# Mutating an antibody Fv against a Halorubellus protein

Target, the halobacterial output domain-containing protein from Halorubellus: MNAPSFEPTFDADDGRYHLECSWDGRDQPGLVVIQAVADVLGRDPLDLEPLQATVDVDALTKLLTRHETPSLLVTFEYADATVTIDRSGSVTIDPD

Starting Fv, with heavy (HC) and light (LC) chains each numbered sequentially: VH: EVQLLQSGAELVRPGALVKLSCKASGFSIASGGIHWVKQRPEQGLEWFGWIIQSQGATIYDPKFQGKASITADTSSNTAYLQLSSLTSEDTAVYYCAGSGQEESGMRYWGQGTSVTVSS VL: DVLMTQTPLSLPVSLGDQASISCRSSQSLQRIRGNRPLEWYLQKPGQSPKLLIYKASNRASGVPDRFSGSGSGTDFTLKISRVEAEDLGVYYCFQNSFLYQTFGGGTKLEIK

The two are predicted to dock like this:
């Protein structure tokens, strides 16, 4: 059974956490970021600062879900981590 | 003391729209989350979705997307569930439940609102 | 997408018995740092549900120590060491991934 997973996986080679998602389904980029950062930091999503205070979540969603080339990559700091996210569904979390 | 007080029972016709309310006291919905849970007669619990005001986010179970609209008014500390295009399958008790910042889980539950869709 | 399967559907007991209720998820609930987003709720007849266990094994405030939760991965168990009359009702497991939250089908604990 190959169900989607939102759990970040630690990569010892780069010291970062990675997950793969699909933006074509019910997965919304902003919600995925909140959950992934919460997982990596060991915090409850309700305890994280608002993602909207860091990025325009609607704009981020539109950039990642439009049918354009897959060469878009967005990087920003959120809570105590650096987040990198792209159109292919790759999300990377680098905790401070 | 935390309380979630839900609006009164509804008797409505098929195709109608209903808006249920859930007023919180003893905690702020601005910093917590409010879930909505459906229970049809003699059936189990179904999670509908939740609103997380601290994140400005609303998450729905896909089965209820388009049927339900979850909103909140932080000035009145009240969450709302709006159900549209009602059918007999919407006849149920609807609970609101609150999640606080200090502990996981749906810690506080409203008393439930009975919605009956009758033709 | 995460299905939660509870067994048994009905569990008849005598007061004082030990009871054990199983919950199986269609995919692992194991999170990084060992977090297990699995909860147990009790709904007594005519009442709203009440949280018993969170994070698979932690008792919520005010829950007696005769209740214990355990498990990891896809298999979780709620145990009641000595069933009392106020424990009767329907028990639900619940997984609370931020994006995917699902109740199990329920287990009715009732007197033989």
């Amino acid at each position: 059974m190959n169900a989607p997973s939102f759990e970040p996986t630690f990569d010892a080679d780069d010291g970062r956490y990675h997950l793969e998602c699909s933006w074509d389904g019910r997965d919304q980029p902003g919600l995925v970021v909140i959950q992934a950062v919460a997982d990596v930091l060991g915090r409850d999503p309700l305890d994280l600062e608002p993602l909207q205070a860091t990025v325009d979540v609607d704009a981020l969603t539109k950039l990642l879900t439009r049918h354009e080339t897959p060469s878009l990559l967005v990087t920003f700091e959120y809570a105590d981590a650096t987040v990198t996210i792209d159109r292919s569904g790759s999300v990377t979390i680098d905790p401070d | 003391e935390v309380q979630l007080l839900q609006s009164g029972a509804e008797l409505v016709r098929p195709g109608a729209l209903v808006k249920l309310s859930c007023k919180a006291s003893g905690f702020s919905i601005a910093s917590g989350g409010i879930h909505w849970v459906k229970q049809r007669p003699e059936q189990g619990l179904e999670w509908f979705g939740w609103i997380i005001q601290s994140q400005g986010a609303t998450i729905y179970d896909p089965k209820f997307q388009g049927k339900a609209s979850i909103t909140a008014d932080t000035s009145s500390n009240t969450a709302y569930l709006q159900l549209s295009s009602l059918t007999s399958e919407d006849t149920a008790v609807y609970y609101c439940a609150g999640s606080g910042q200090e502990e996981s889980g749906m810690r506080y539950w409203g008393q439930g609102t009975s919605v009956t869709v009758s033709s | 997408d995460v299905l939660m399967t509870q067994t048994p559907l009905s569990l008849p007991v005598s007061l004082g018995d030990q009871a054990s209720i199983s919950c199986r998820s269609s995919q692992s609930l194991q999170r990084i740092r060992g977090n297990r987003p699995l909860e147990w709720y009790l709904q007594k007849p005519g009442q709203s549900p009440k949280l018993l266990i969170y994070k698979a094994s932690n008792r919520a405030s005010g829950v007696p120590d005769r209740f214990s939760g355990s498990g990891s991965g896809t298999d979780f168990t709620l145990k009641i060491s000595r069933v009392e009359a106020e424990d009767l009702g329907v028990y639900y497991c619940f997984q609370n991934s931020f994006l995917y939250q699902t109740f199990g089908g329920g287990t009715k604990l009732e007197i033989k």

All structures and binding outcomes here were computed rather than measured.

## HC Gly100Asp; LC Arg31Thr, Arg33Lys, Leu99Asn

The first mutant put aspartate in place of HC Gly100, which grazed target Leu46, and threonine, lysine and asparagine in place of LC Arg31, Arg33 and Leu99. These three had respectively contacted target Asp39, Val40/Leu41 and Phe6/Leu31. In predicted binding, it was inferior to the starting design. No reliable pose emerged to explain why.

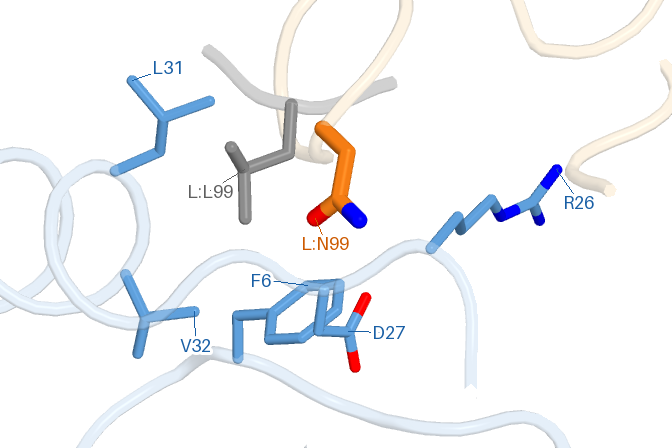
LC Leu99Asn (old gray, new orange), overlaid on the earlier pose near target Phe6 and Leu31 (blue). Dashes in these pictures mark polar contacts in a single prediction; a bond that most other predictions lack is treated as absent in the text.

## HC Ser104Lys; LC Tyr100Phe

Lysine went in place of HC Ser104, which brushed target Asp44, and phenylalanine in place of LC Tyr100, which hydrogen-bonded to target Asp27. The mutant showed essentially unchanged modelled binding and was not kept. Lysine formed a salt bridge with Asp44 and phenylalanine met target Phe6, perhaps just offsetting the lost hydrogen bond.

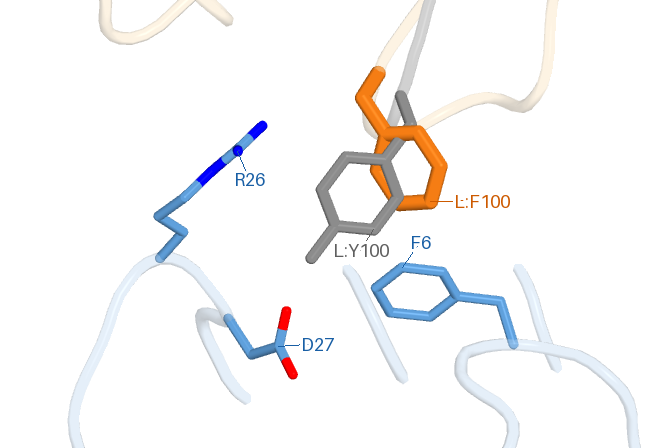
LC Tyr100Phe with target Phe6 and Asp27.

## HC Ser54Tyr; LC Gln27Met

Tyrosine stood in place of HC Ser54, near target Leu46 and Pro50, and methionine in place of LC Gln27, near target Ala3 and Pro4. Against the running best, the pair lost on predicted binding. The pose was uncertain, and such faint original contacts offered no explanation.

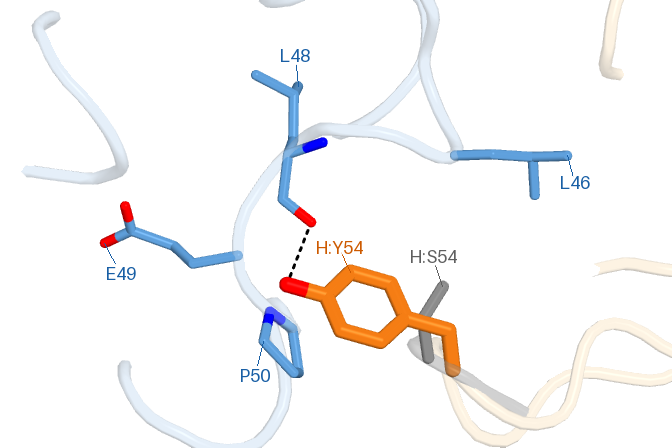
HC Ser54Tyr with target Leu46 and Pro50.

## HC Gly33Glu, Ser99Phe; LC Arg33Ala, Tyr100Phe

Glutamate and phenylalanine came in place of HC Gly33 and Ser99, both skimming target Leu46. Alanine and phenylalanine came in place of LC Arg33 and Tyr100, hydrogen-bond partners of target Val40 and Asp27. The mutant showed greatly reduced computed binding. It could not be placed reliably, but losing both bonds may have contributed.

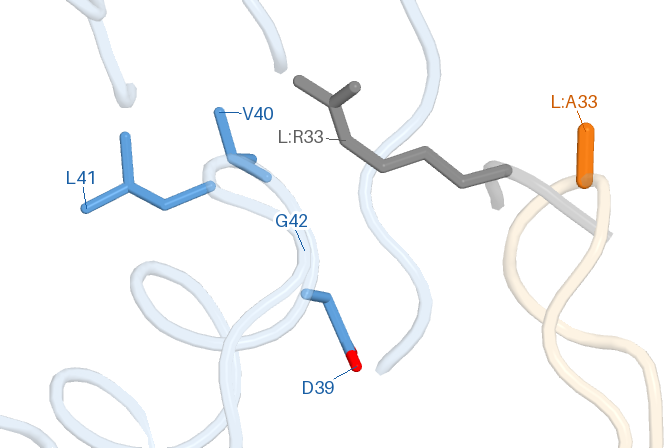
LC Arg33Ala, overlaid on the earlier pose near target Val40 and Leu41.

## HC Gly32Ala, Ser99Arg

This mutant had alanine in place of HC Gly32 and arginine in place of HC Ser99, both of which had grazed target Leu46. It was predicted to be superior and became the running best. Arginine lay against Leu46 and formed a salt bridge with target Asp44, while alanine added no contact. Charge pairing plausibly helped, although neither mutation was tested alone.

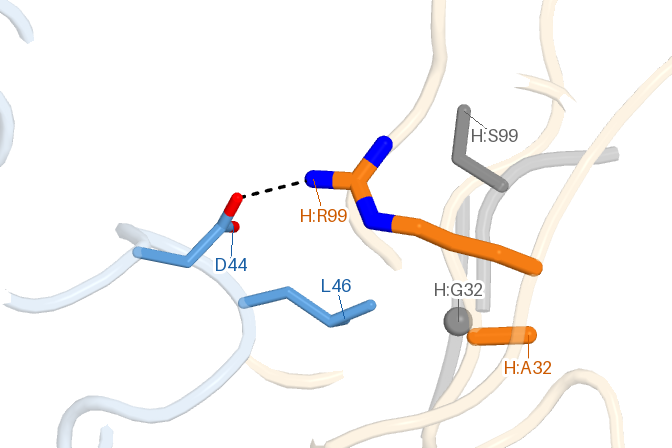
HC Ser99Arg and Gly32Ala with target Asp44 and Leu46.

## HC Ala57Thr; LC Arg31Tyr

Threonine went in place of HC Ala57, which brushed target Leu31, and tyrosine in place of LC Arg31, the salt-bridge partner of target Asp39. Against the running best, the pair lost heavily on modelled binding. No dependable pose resulted, possibly because neutral tyrosine could not preserve the charge pair.

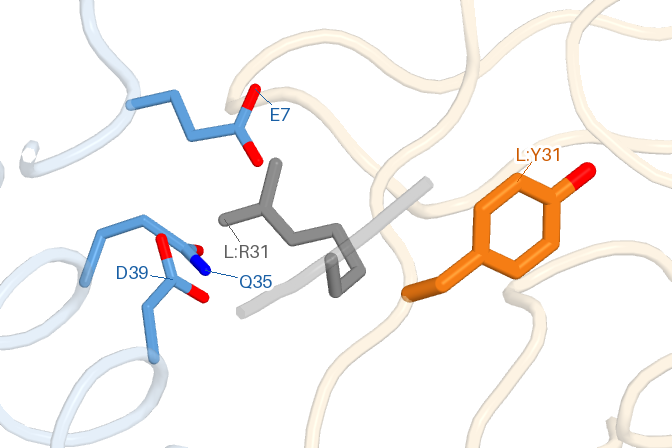
LC Arg31Tyr, overlaid on the earlier pose near target Glu7 and Asp39.

## HC Arg99Trp; LC Arg31Tyr

Tryptophan stood in place of HC Arg99 and tyrosine in place of LC Arg31, the partners of target Asp44 and Asp39. In predicted binding, this mutant was far inferior. Its pose was unresolved, but removing two positive charges facing an acidic surface was a likely cause.

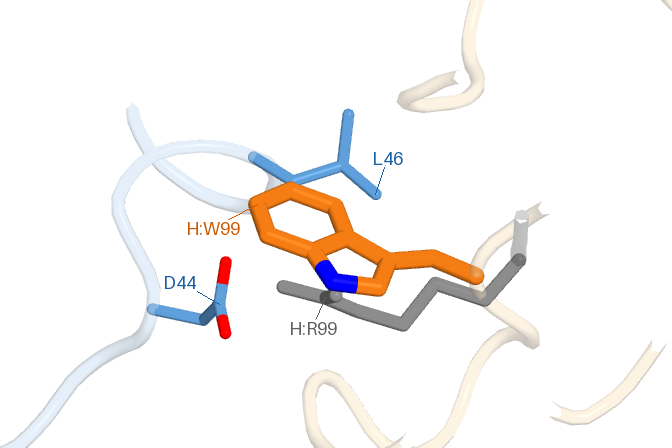
HC Arg99Trp, overlaid on the earlier pose near target Asp44 and Leu46.

## HC Ser31Asp, Gln101Arg; LC Ile32Arg, Tyr100Ser

Aspartate came in place of HC Ser31, near target Leu46, and arginine in place of HC Gln101, which hydrogen-bonded to that leucine's backbone. Arginine also went in place of LC Ile32, nestled against target Pro8, Tyr17, Asp39 and Val40, and serine in place of LC Tyr100, by then only grazing target Arg26.

The mutant showed improved computed binding and became the running best. In a shifted pose, HC Arg101 rested on target Leu46 and LC Arg32 on target Pro95, while the other two barely participated. Extra positive charge may have suited the acidic target, but the contacts singled out no mutation.

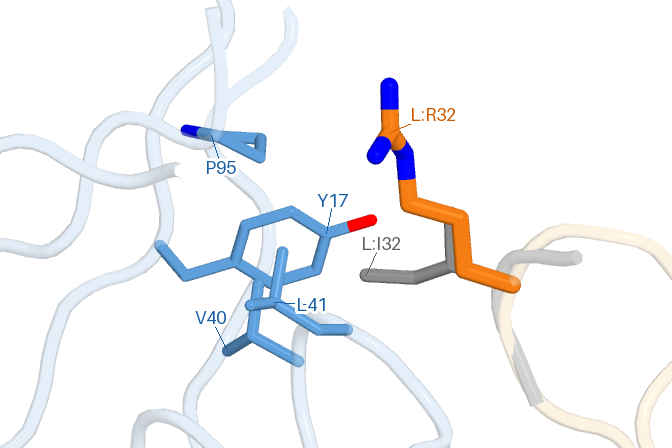
LC Ile32Arg near target Val40 and Pro95, with the old binder overlaid on the new pose.

## HC Glu103Asp; LC Phe98Leu

Aspartate went in place of HC Glu103, which lacked stable contacts, and leucine in place of LC Phe98, which lay against target Ala38 and Arg43 through Pro45. Against the running best, the pair was predicted to lose badly. The binder moved, with leucine meeting target Ile34 and Gln35 and the aspartate's backbone bonding to target Asp44. Three HC contacts with Pro45 vanished, suggesting that the aromatic ring had supported the previous pose.

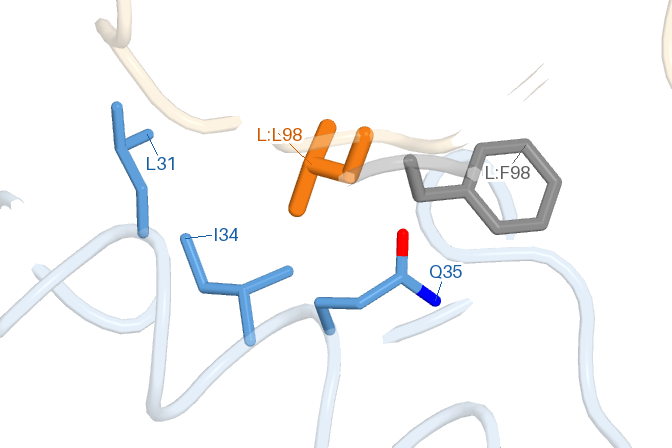
LC Phe98Leu near target Ile34 and Gln35, with the old binder overlaid on the new pose.

## HC Glu102Gly; LC Pro37Ala, Ser97Ala, Leu99Ile

Glycine stood in place of HC Glu102, whose backbone bonded to target Asp47, and alanines in place of LC Pro37 and Ser97, which made little or no contact. Isoleucine came in place of LC Leu99, which touched target Phe6 through Pro8, Gln35 and Asp39. In modelled binding, the mutant was far inferior. The pose changed: glycine kept the backbone bond, but isoleucine retained only Phe6. Lost packing may have outweighed any relief of repulsion near Asp47.

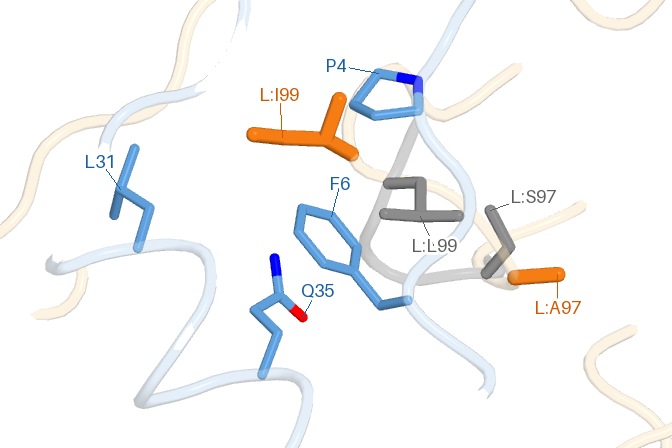
LC Leu99Ile and Ser97Ala near target Phe6 and Gln35, with the old binder overlaid on the new pose.

## HC Ile59Leu; LC Arg32Tyr

Leucine went in place of HC Ile59, which touched target Gln35, and tyrosine in place of LC Arg32, which touched target Pro95. The mutant showed reduced predicted binding. Both contacts survived and tyrosine added target Leu41, but LC Phe98 lost its backbone hydrogen bond to Gln35. That loss, or the missing charge, may have mattered.

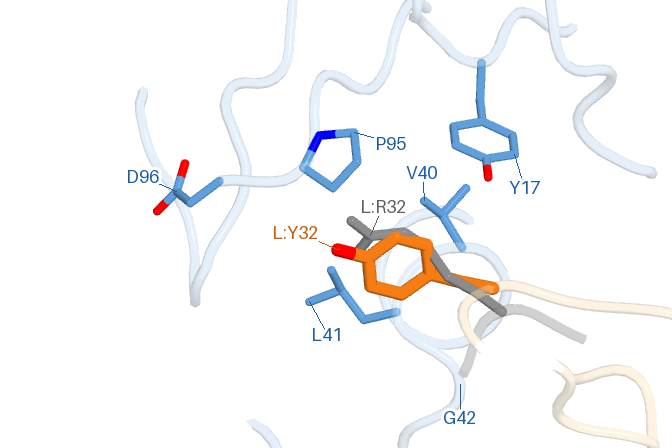
LC Arg32Tyr with target Leu41 and Pro95.

## HC Arg99Met; LC Arg31Leu

Methionine came in place of HC Arg99, paired with target Asp44, and leucine in place of LC Arg31, paired with target Glu7 and Asp39. Against the running best, the mutant lost heavily on computed binding. No trustworthy pose emerged, presumably because nonpolar side chains could not replace those salt bridges.

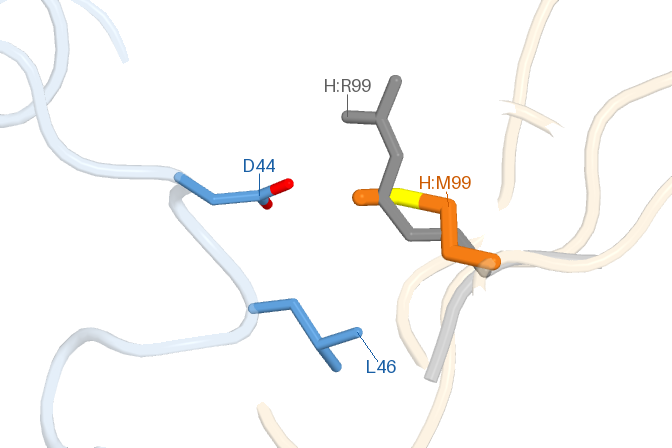
HC Arg99Met, overlaid on the earlier pose near target Asp44 and Leu46.

## HC Ile52Tyr, Ile59Ser

Tyrosine stood in place of HC Ile52, which rested on target Pro45 and Leu46, and serine in place of HC Ile59, against target Gln35. The mutant was predicted to be inferior. In an altered pose, tyrosine kept only Leu46 and serine scarcely reached target Leu31. The branched, nonpolar isoleucines probably fitted this surface better.

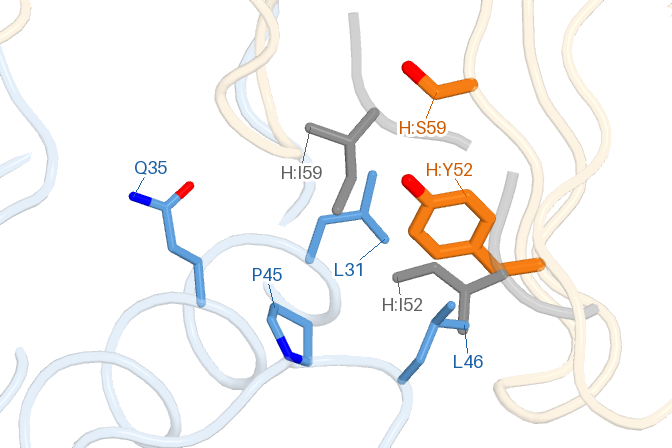
HC Ile52Tyr and Ile59Ser with target Leu31, Gln35, Pro45 and Leu46.

## LC Leu99Gly, Ser100Val

Glycine went in place of LC Leu99, which spanned target Phe6 through Pro8, Gln35 and Asp39, and valine in place of LC Ser100, which had no lasting contact. The mutant showed reduced modelled binding. Glycine merely brushed Gln35, valine found no partner, and LC Phe98 lost its backbone hydrogen bond. Removing the side chain may have both cost packing and loosened the loop.

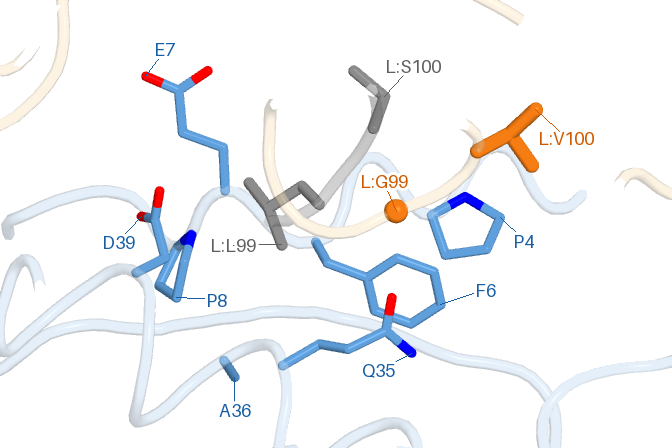
LC Leu99Gly and Ser100Val with target Phe6, Gln35 and Asp39.

## HC Gly56Asp; LC Leu99Lys

Aspartate came in place of HC Gly56, which lacked stable contacts, and lysine in place of LC Leu99, on its patch around target Phe6 and Gln35. The pair won on predicted binding and became the running best. As the pose shifted, lysine formed a salt bridge with target Asp27, LC Val2 reached Phe6, and the new aspartate grazed target Gln52. Lysine offered a charge that asparagine, isoleucine and glycine had not, a plausible advantage that was never tested alone.

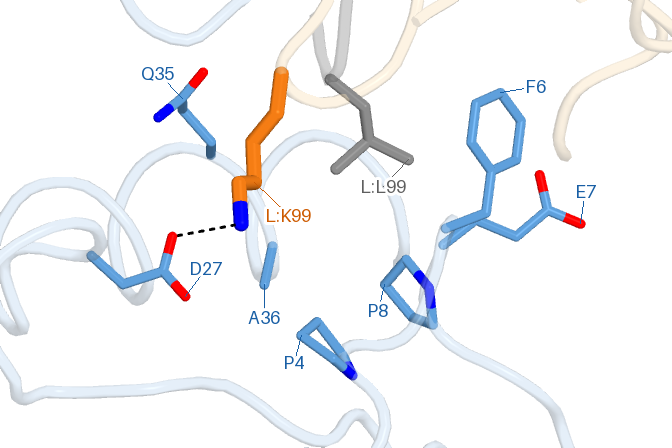
LC Leu99Lys with target Phe6, Asp27 and Gln35.

## HC Asp31Gly, Ala57Val

Glycine went in place of HC Asp31, which skimmed target Leu46, and valine in place of HC Ala57, near target Leu31 and Ile34. In computed binding, the mutant was far inferior. Both positions stayed peripheral, yet the binder moved, separating HC Ile59 from target Gln35 and LC Phe98 from target Leu19. The local contacts did not explain this movement.

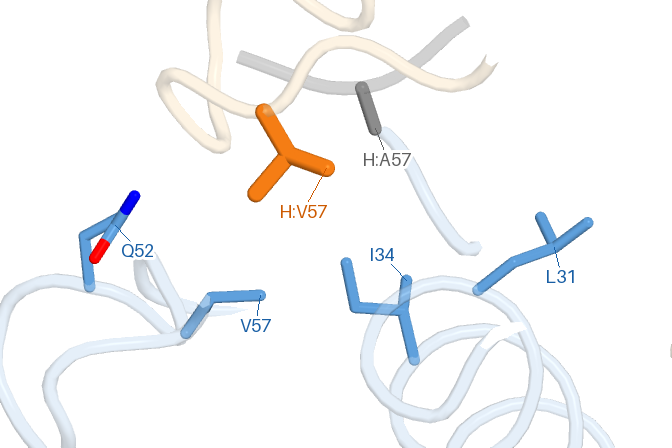
HC Ala57Val with target Leu31 and Ile34.

## The overall best and the target's preferences

The best design carried HC Asp31, Ala32, Asp56, Arg99 and Arg101 with LC Arg32, Lys99 and Ser100. It was predicted to bind far better than the start, with moderate confidence in its interface.

Final sequence: VH: EVQLLQSGAELVRPGALVKLSCKASGFSIADAGIHWVKQRPEQGLEWFGWIIQSQDATIYDPKFQGKASITADTSSNTAYLQLSSLTSEDTAVYYCAGRGREESGMRYWGQGTSVTVSS VL: DVLMTQTPLSLPVSLGDQASISCRSSQSLQRRRGNRPLEWYLQKPGQSPKLLIYKASNRASGVPDRFSGSGSGTDFTLKISRVEAEDLGVYYCFQNSFKSQTFGGGTKLEIK

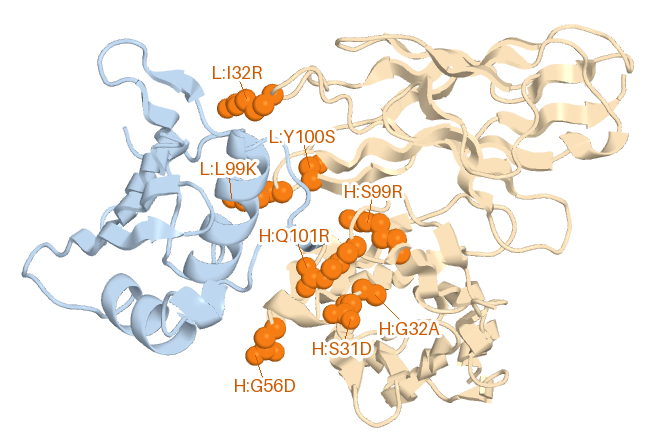
The final complex, with the target pale blue, the binder pale orange and changed side chains as orange spheres.

The predictions favored positive side chains facing the target's acids: HC Arg99 at Asp44, LC Arg31 at Glu7, LC Arg32 at Asp39 and LC Lys99 at Asp27. They also favored nonpolar packing, with HC Trp50 and Ile52 on target Pro45 and Leu46, HC Ile59 on target Leu31 and Gln35, and aromatic LC Phe98 between the target's Phe6 loop and Gln35 helix. Polar HC Gln55, never mutated, hydrogen-bonded to target Tyr78 and the backbone around Glu49.

The predictions argued against replacing LC Arg31, LC Arg33 or HC Arg99, shrinking LC Phe98, exchanging the two HC isoleucines, or putting a branched residue at HC position 57. Every mutant combined mutations, so these preferences remained inferences.